The target was 5-formyltetrahydrofolate cyclo-ligase from Desulfuribacillus.

Target sequence: MRLEKRNLRNEMLLKRKKIKKDLREKKSQQIFKNLVNLDEVNAAKRIMVYVDFQEEVQTRQFIEYLWSKNIDVVIPVCKPKNRQLNPSLLYSFDELEPGTFGVLEPKKEAIRYVDLDTIDIIIVPGLAFDRHGGRIGYGAGYYDRFFERTPNAQVIGIAYDEQLVMKIPMEDHDKRIPLIITDKEFIQAKYFL

Starting minibinder sequence: SKKEQLIEEFMNMLDAFETYFFINALALKSGETGEEKVLSLIELEAKQLGQATKDFIEDYENA

Co-folded model of the target and the binder:
Amino acid sequence: MRLEKRNLRNEMLLKRKKIKKDLREKKSQQIFKNLVNLDEVNAAKRIMVYVDFQEEVQTRQFIEYLWSKNIDVVIPVCKPKNRQLNPSLLYSFDELEPGTFGVLEPKKEAIRYVDLDTIDIIIVPGLAFDRHGGRIGYGAGYYDRFFERTPNAQVIGIAYDEQLVMKIPMEDHDKRIPLIITDKEFIQAKYFL
Amino acid sequence: SKKEQLIEEFMNMLDAFETYFFINALALKSGETGEEKVLSLIELEAKQLGQATKDFIEDYENA
Repeated sequence: MRLEKRNLRNEMLLKRKKIKKDLREKKSQQIFKNLVNLDEVNAAKRIMVYVDFQEEVQTRQFIEYLWSKNIDVVIPVCKPKNRQLNPSLLYSFDELEPGTFGVLEPKKEAIRYVDLDTIDIIIVPGLAFDRHGGRIGYGAGYYDRFFERTPNAQVIGIAYDEQLVMKIPMEDHDKRIPLIITDKEFIQAKYFL
Repeated sequence: SKKEQLIEEFMNMLDAFETYFFINALALKSGETGEEKVLSLIELEAKQLGQATKDFIEDYENA
């Protein structure tokens, strides 16, 4: 299983890199439009969303939209010791600096941890997804552990259409994503896990 | 056992560092991101891997 997941990660990193920068920007814009058309997004009080790293689906326009609607934005802060994500309230991109793995995280003085029970929606990145809610991430299992702590939050995976595969190798502890949104479609996994 | 769990968690952390190093190696090959910025990210990740390794050794010895 570990080797199979490693090979898929590397394959999908290469595939994602082949999407030209201009096209990644256009696809990210379409995913932004798809997200803001969701009634549950516009009704939320607090949304957890990652800040994009490298070629990930871009999230900055979505974050700005949420602020314009007075919806709280919380971002993941890694605690590597326990492989936990702690959501921190974000008021401005100026509060960010490179953190764990070089991913942007709040500066020490701007950390504002929130109660996990207050998060209505979690926007999740990934290297690949399948149509049954399978997801493969960057290897440390941060989001899978986090979902155990937030069973009531709605989880939405976002990805370029090219990141859809036939089947994700899944272990018993891996969590399935009930809604996946790409630049081309909305995918509702049939069974909530 | 606790030691077996620590080893598995360390292997998962190594998988994550490999993924991020691979991302940055691809960024150097493509030239899409500024070279100096990418090299600084690699240096940061290397320091973090060193710390994660020290933490694992300490946890393993105390388990």

Every structure and binding outcome described here was predicted by computation, and none was measured.

The first step made the binder changes Y20L and L41T. Y20 had nestled among the target's F53, F101, V103 and Y138, and L41 had rested on its G102. Once the changes were introduced, the predicted interaction weakened greatly, and the starting design remained the reference, the best so far. L20 missed V103, and T41 found no lasting partner. The smaller side chains probably left this nonpolar surface underfilled.

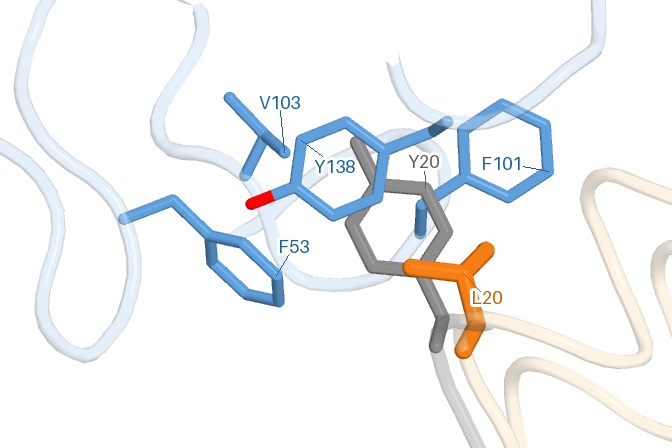
Y20L is shown with the old side chain in gray, the new one in orange, and target residues F53, F101, V103 and Y138 in blue. Here and below, any dashes link polar atoms that lie close in one sampled model; some don't hold up in repeat predictions, and the text doesn't count them.

The next step paired E9F with F22M. E9 had contacted target R83 and formed a salt bridge with R145, while F22 had covered target N10, L13 and L14. The pair seemed to hurt predicted binding severely. The variant could not be placed reliably on the target, so its contacts offered no explanation.

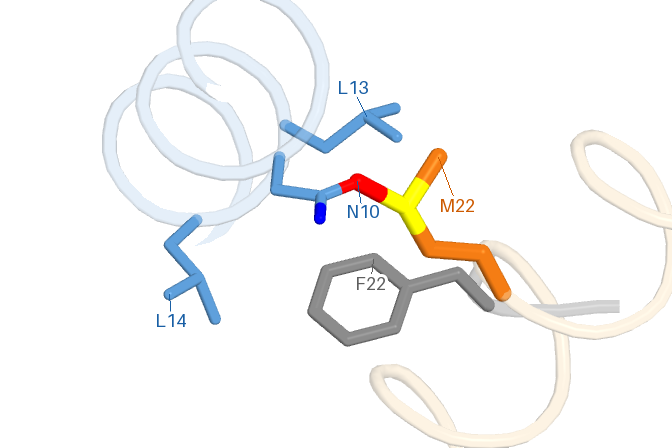
F22M is shown with target N10, L13 and L14.

N12D and E45N altered an asparagine hydrogen-bonded to target R2 and a glutamate lying against target F101. The changes were predicted to stabilize binding, and both entered the reference. D12 formed salt bridges with target R2 and R83, while N45 stayed against F101. A carboxylate between arginines plausibly helped, though neither change was tried alone.

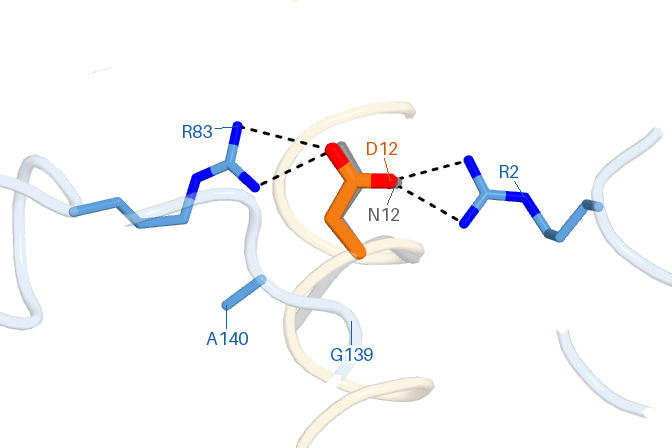
N12D is shown with target R2, R83, G139 and A140.

N24L and A52T followed. N24 had hydrogen-bonded to target Q54, and A52 had made no persistent contact. They yielded a binder expected to grip the target more firmly than the reference, which it replaced. L24 only grazed target F53 and T52 had no regular partner, but binder I23 now also met F53. Better nonpolar packing there may have outweighed the lost hydrogen bond.

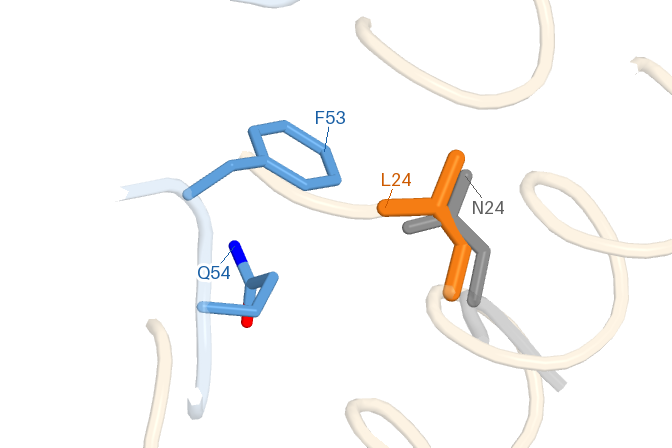
N24L is shown beside target F53 and Q54.

S30D and L44A changed a serine hydrogen-bonded to target K17 and a leucine that brushed target P98, G99 and G102. With both in place, the modelled interaction weakened. D30 formed a salt bridge with K17, but binder E32 lost its own, and the new charge sat near target E55. Trading bridges at the price of repulsion may have been unfavorable, as may A44's loss of contact.

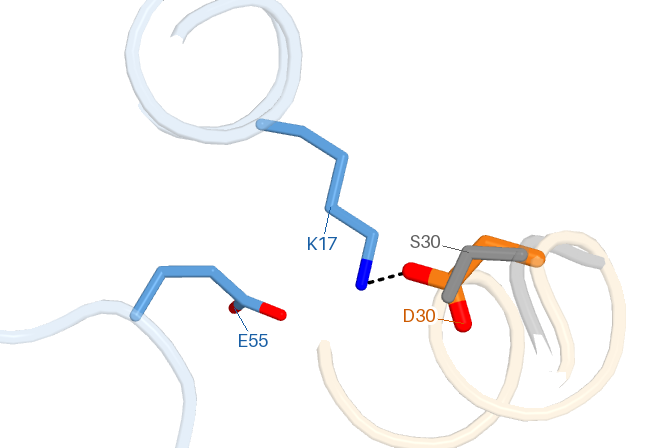
S30D is shown with target K17 and E55.

Another step combined D12Y and I23Y. D12 had bridged target R2 and R83, and I23 had fitted against target L13, F53, Q54 and Y138. Predicted binding appeared to suffer badly. Y12 hydrogen-bonded to target H173 and Y23 to target E55, but the former made no salt bridges and the latter left F53 and Y138. The new bonds apparently could not replace charge pairing and compact packing.

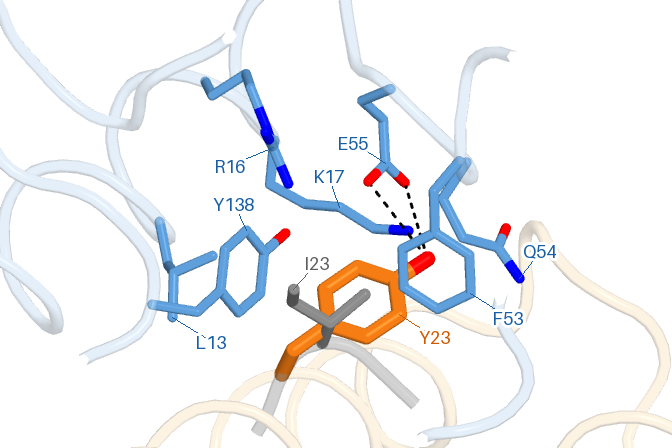
I23Y is shown among target L13, R16, K17, F53, Q54, E55 and Y138.

L26P came with Q48Y. L26 had leaned on target L14 and K17, while Q48 had touched target T100 and hydrogen-bonded to the backbone of G99 and F101. The computed effect on binding was strongly destabilizing. Y48 lost those bonds, P26 retained only K17, and binder S30 and E32 both released that lysine. Proline, which lacks a backbone amide hydrogen, may also have disturbed the first helix.

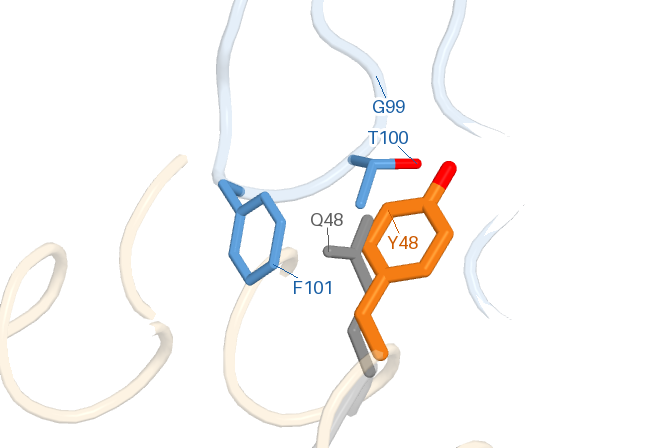
Q48Y is shown with target G99, T100 and F101.

M13L and Y20V replaced a methionine lying on target R83 and the tyrosine among target F53, F101, V103 and Y138. The resulting binder was predicted to hold less firmly than the reference. L13 preserved the R83 contact, but V20, like L20 earlier, missed V103. Both results suggested that position 20 needed the reach of its aromatic ring.

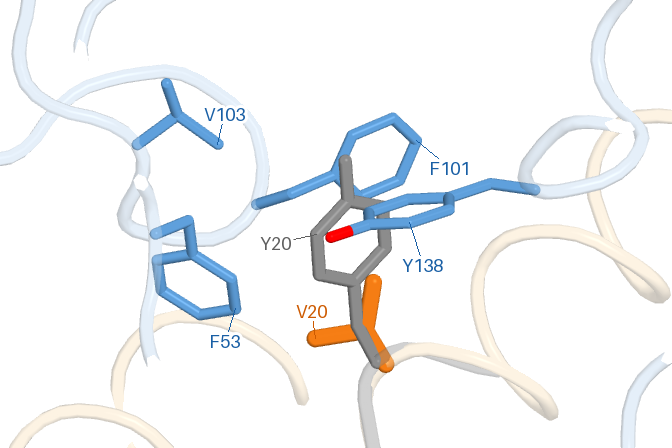
Y20V is shown among target F53, F101, V103 and Y138.

L26Y and L44Q revisited the leucine on target L14 and K17 and the one skimming target P98, G99 and G102. Once they were introduced, the computed interaction weakened. Both new residues kept the old partners, yet binder F22 came away from target N10, L13 and L14. The bulky tyrosine, a helical turn away, may have displaced it.

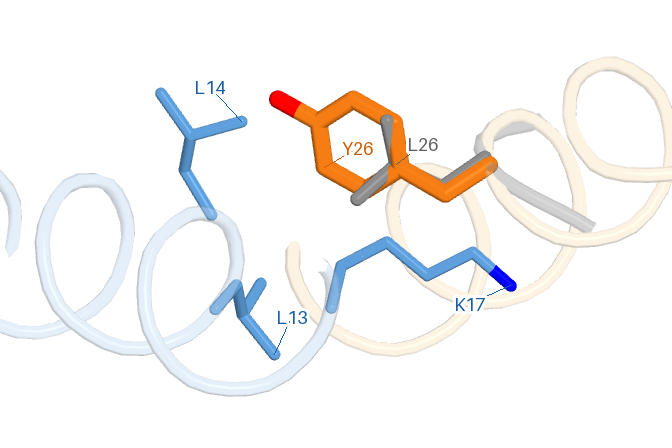
L26Y is shown with target L13, L14 and K17.

E32F was paired with N45V. E32, in the binder's loop, had formed salt bridges with target K17 and R24, despite lying near E55. In the current reference, N45 both touched target F101 and hydrogen-bonded to its backbone. The changes seemed to hurt modelled binding. F32 rested on target K21 instead, and V45 touched F101 without the bond. Losing polar anchors at both sites was the likely cost.

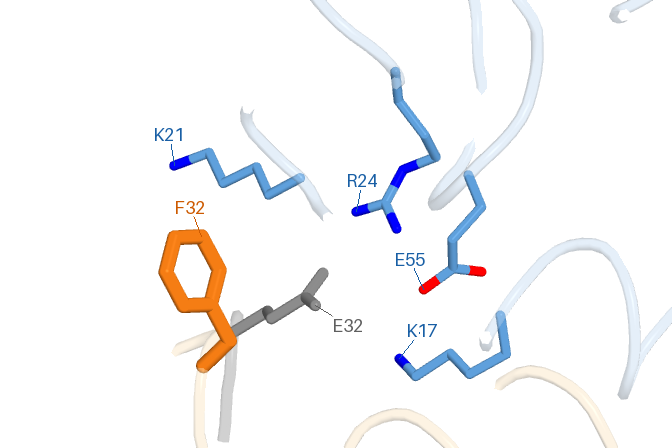
E32F is shown with target K17, K21, R24 and E55.

T33H then accompanied N45V, altering a loop threonine hydrogen-bonded to target Q54 and the asparagine bonded to target F101. The prediction was a less stable complex. H33 bonded to target Q54 and E55, but V45 again lacked the backbone bond, and binder L41 left target G102, as it also had in the preceding step. The recurrence cast suspicion on valine without isolating it.

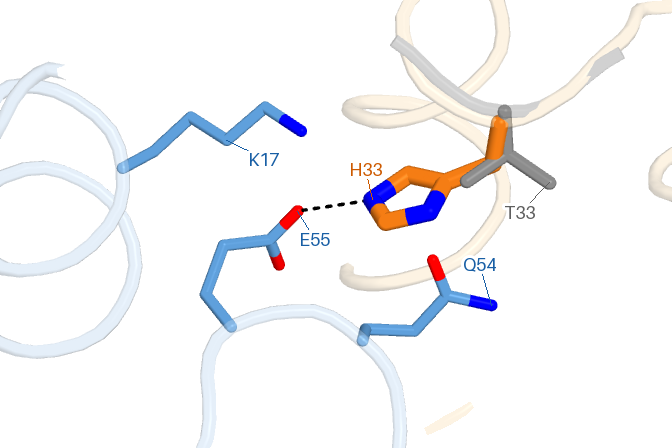
T33H is shown with target K17, Q54 and E55.

N45I and Q48W replaced both amides that had bonded to the target's backbone at G99 and F101. They gave a binder with a looser predicted grip than the reference. I45 lay against target F101 and W48 against target P80 and T100, but neither made a hydrogen bond. Nonpolar contact seemed a poor substitute along this loop.

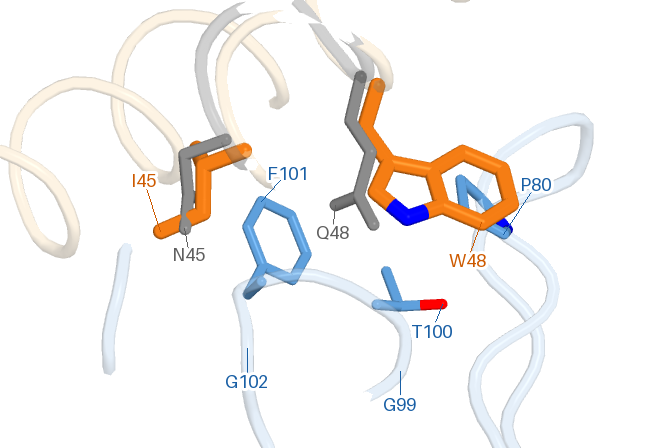
Q48W and N45I are shown with target P80, G99, T100, F101 and G102.

F22K and T53V changed the ring covering target N10, L13 and L14 and a threonine without a lasting contact. With these introduced, the predicted interaction persisted about unaltered, and the reference was kept. K22 gave up the leucines and approached the like charge of target R6, but hydrogen-bonded to N10, while binder T19 picked up L13. V53 remained unengaged. Gains and losses may have cancelled.

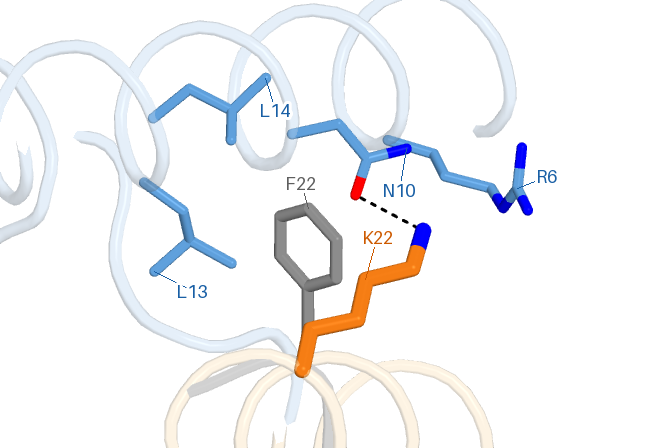
F22K is shown with target R6, N10, L13 and L14.

A16V and L41Y enlarged an alanine tucked against target F101, G139 and A140 and the leucine on target G102. The pair appeared to impair predicted binding. V16 exchanged A140 for target Y138, and Y41 added target F53 and P98. These contacts did not explain the decline, although valine might have crowded the site or suited the helix less well.

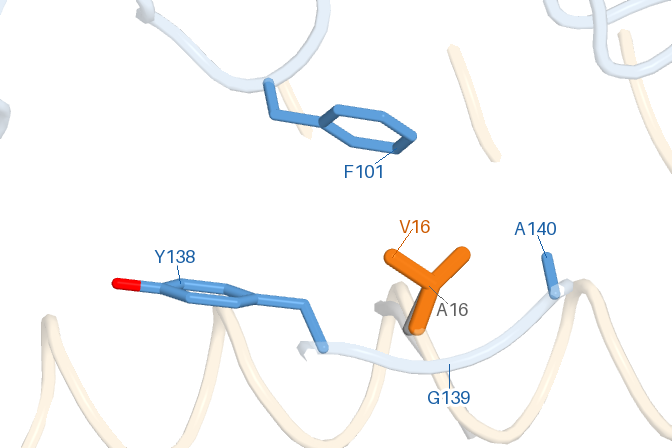
A16V is shown among target F101, Y138, G139 and A140.

M11D was combined with Q48I. M11 had met target R2 through packing and a backbone hydrogen bond, and Q48 had bonded to the target's backbone on either side of T100. The changes were computed to destabilize binding. D11 kept the methionine's contacts, whereas I48 only touched T100. As with tyrosine and tryptophan there, the lost hydrogen bonds were a likely cause.

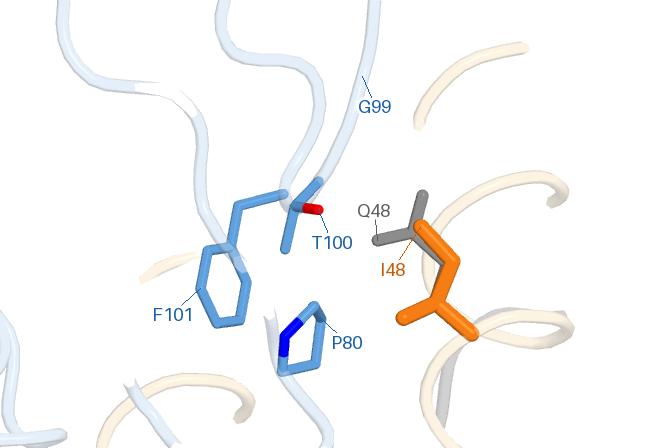
Q48I is shown with target P80, G99, T100 and F101.

The best design overall carried N12D, N24L, E45N and A52T. It was predicted to bind far better than the starting design, through a confidently modelled interface.

Final sequence: SKKEQLIEEFMDMLDAFETYFFILALALKSGETGEEKVLSLIELNAKQLGQTTKDFIEDYENA

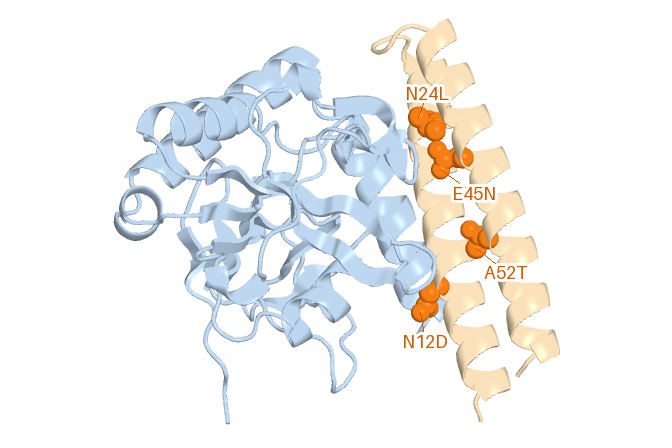
The final complex is shown with the target in pale blue, the binder in pale orange, and the side chains changed from the start as orange spheres.

The predictions favored a binder that met the target's basic residues with acids: E8, D12 and D15 at target R2, D12 also at R83, E18 at R6, and E32 at K17 and R24. Between these anchors they favored a fitted, largely nonpolar center, with small A16, aromatic Y20 and branched I23 against the surface around target F53, F101 and Y138, and leucines nearby at binder positions 24 and 26. On the second helix, they favored the amides N45 and Q48, which hydrogen-bonded to the backbone of the target's loop from G99 to F101. Binder position 22 tolerated lysine as well as phenylalanine.

Because changes always came in pairs, each preference remained an inference. Within that limit, the predictions argued against shrinking binder position 20, enlarging 16 or 23, placing proline or tyrosine at 26, adding an acid at 30 beside target E55, and trading the salt bridges at 12 and 32 or the hydrogen bonds at 45 and 48 for hydrophobic bulk.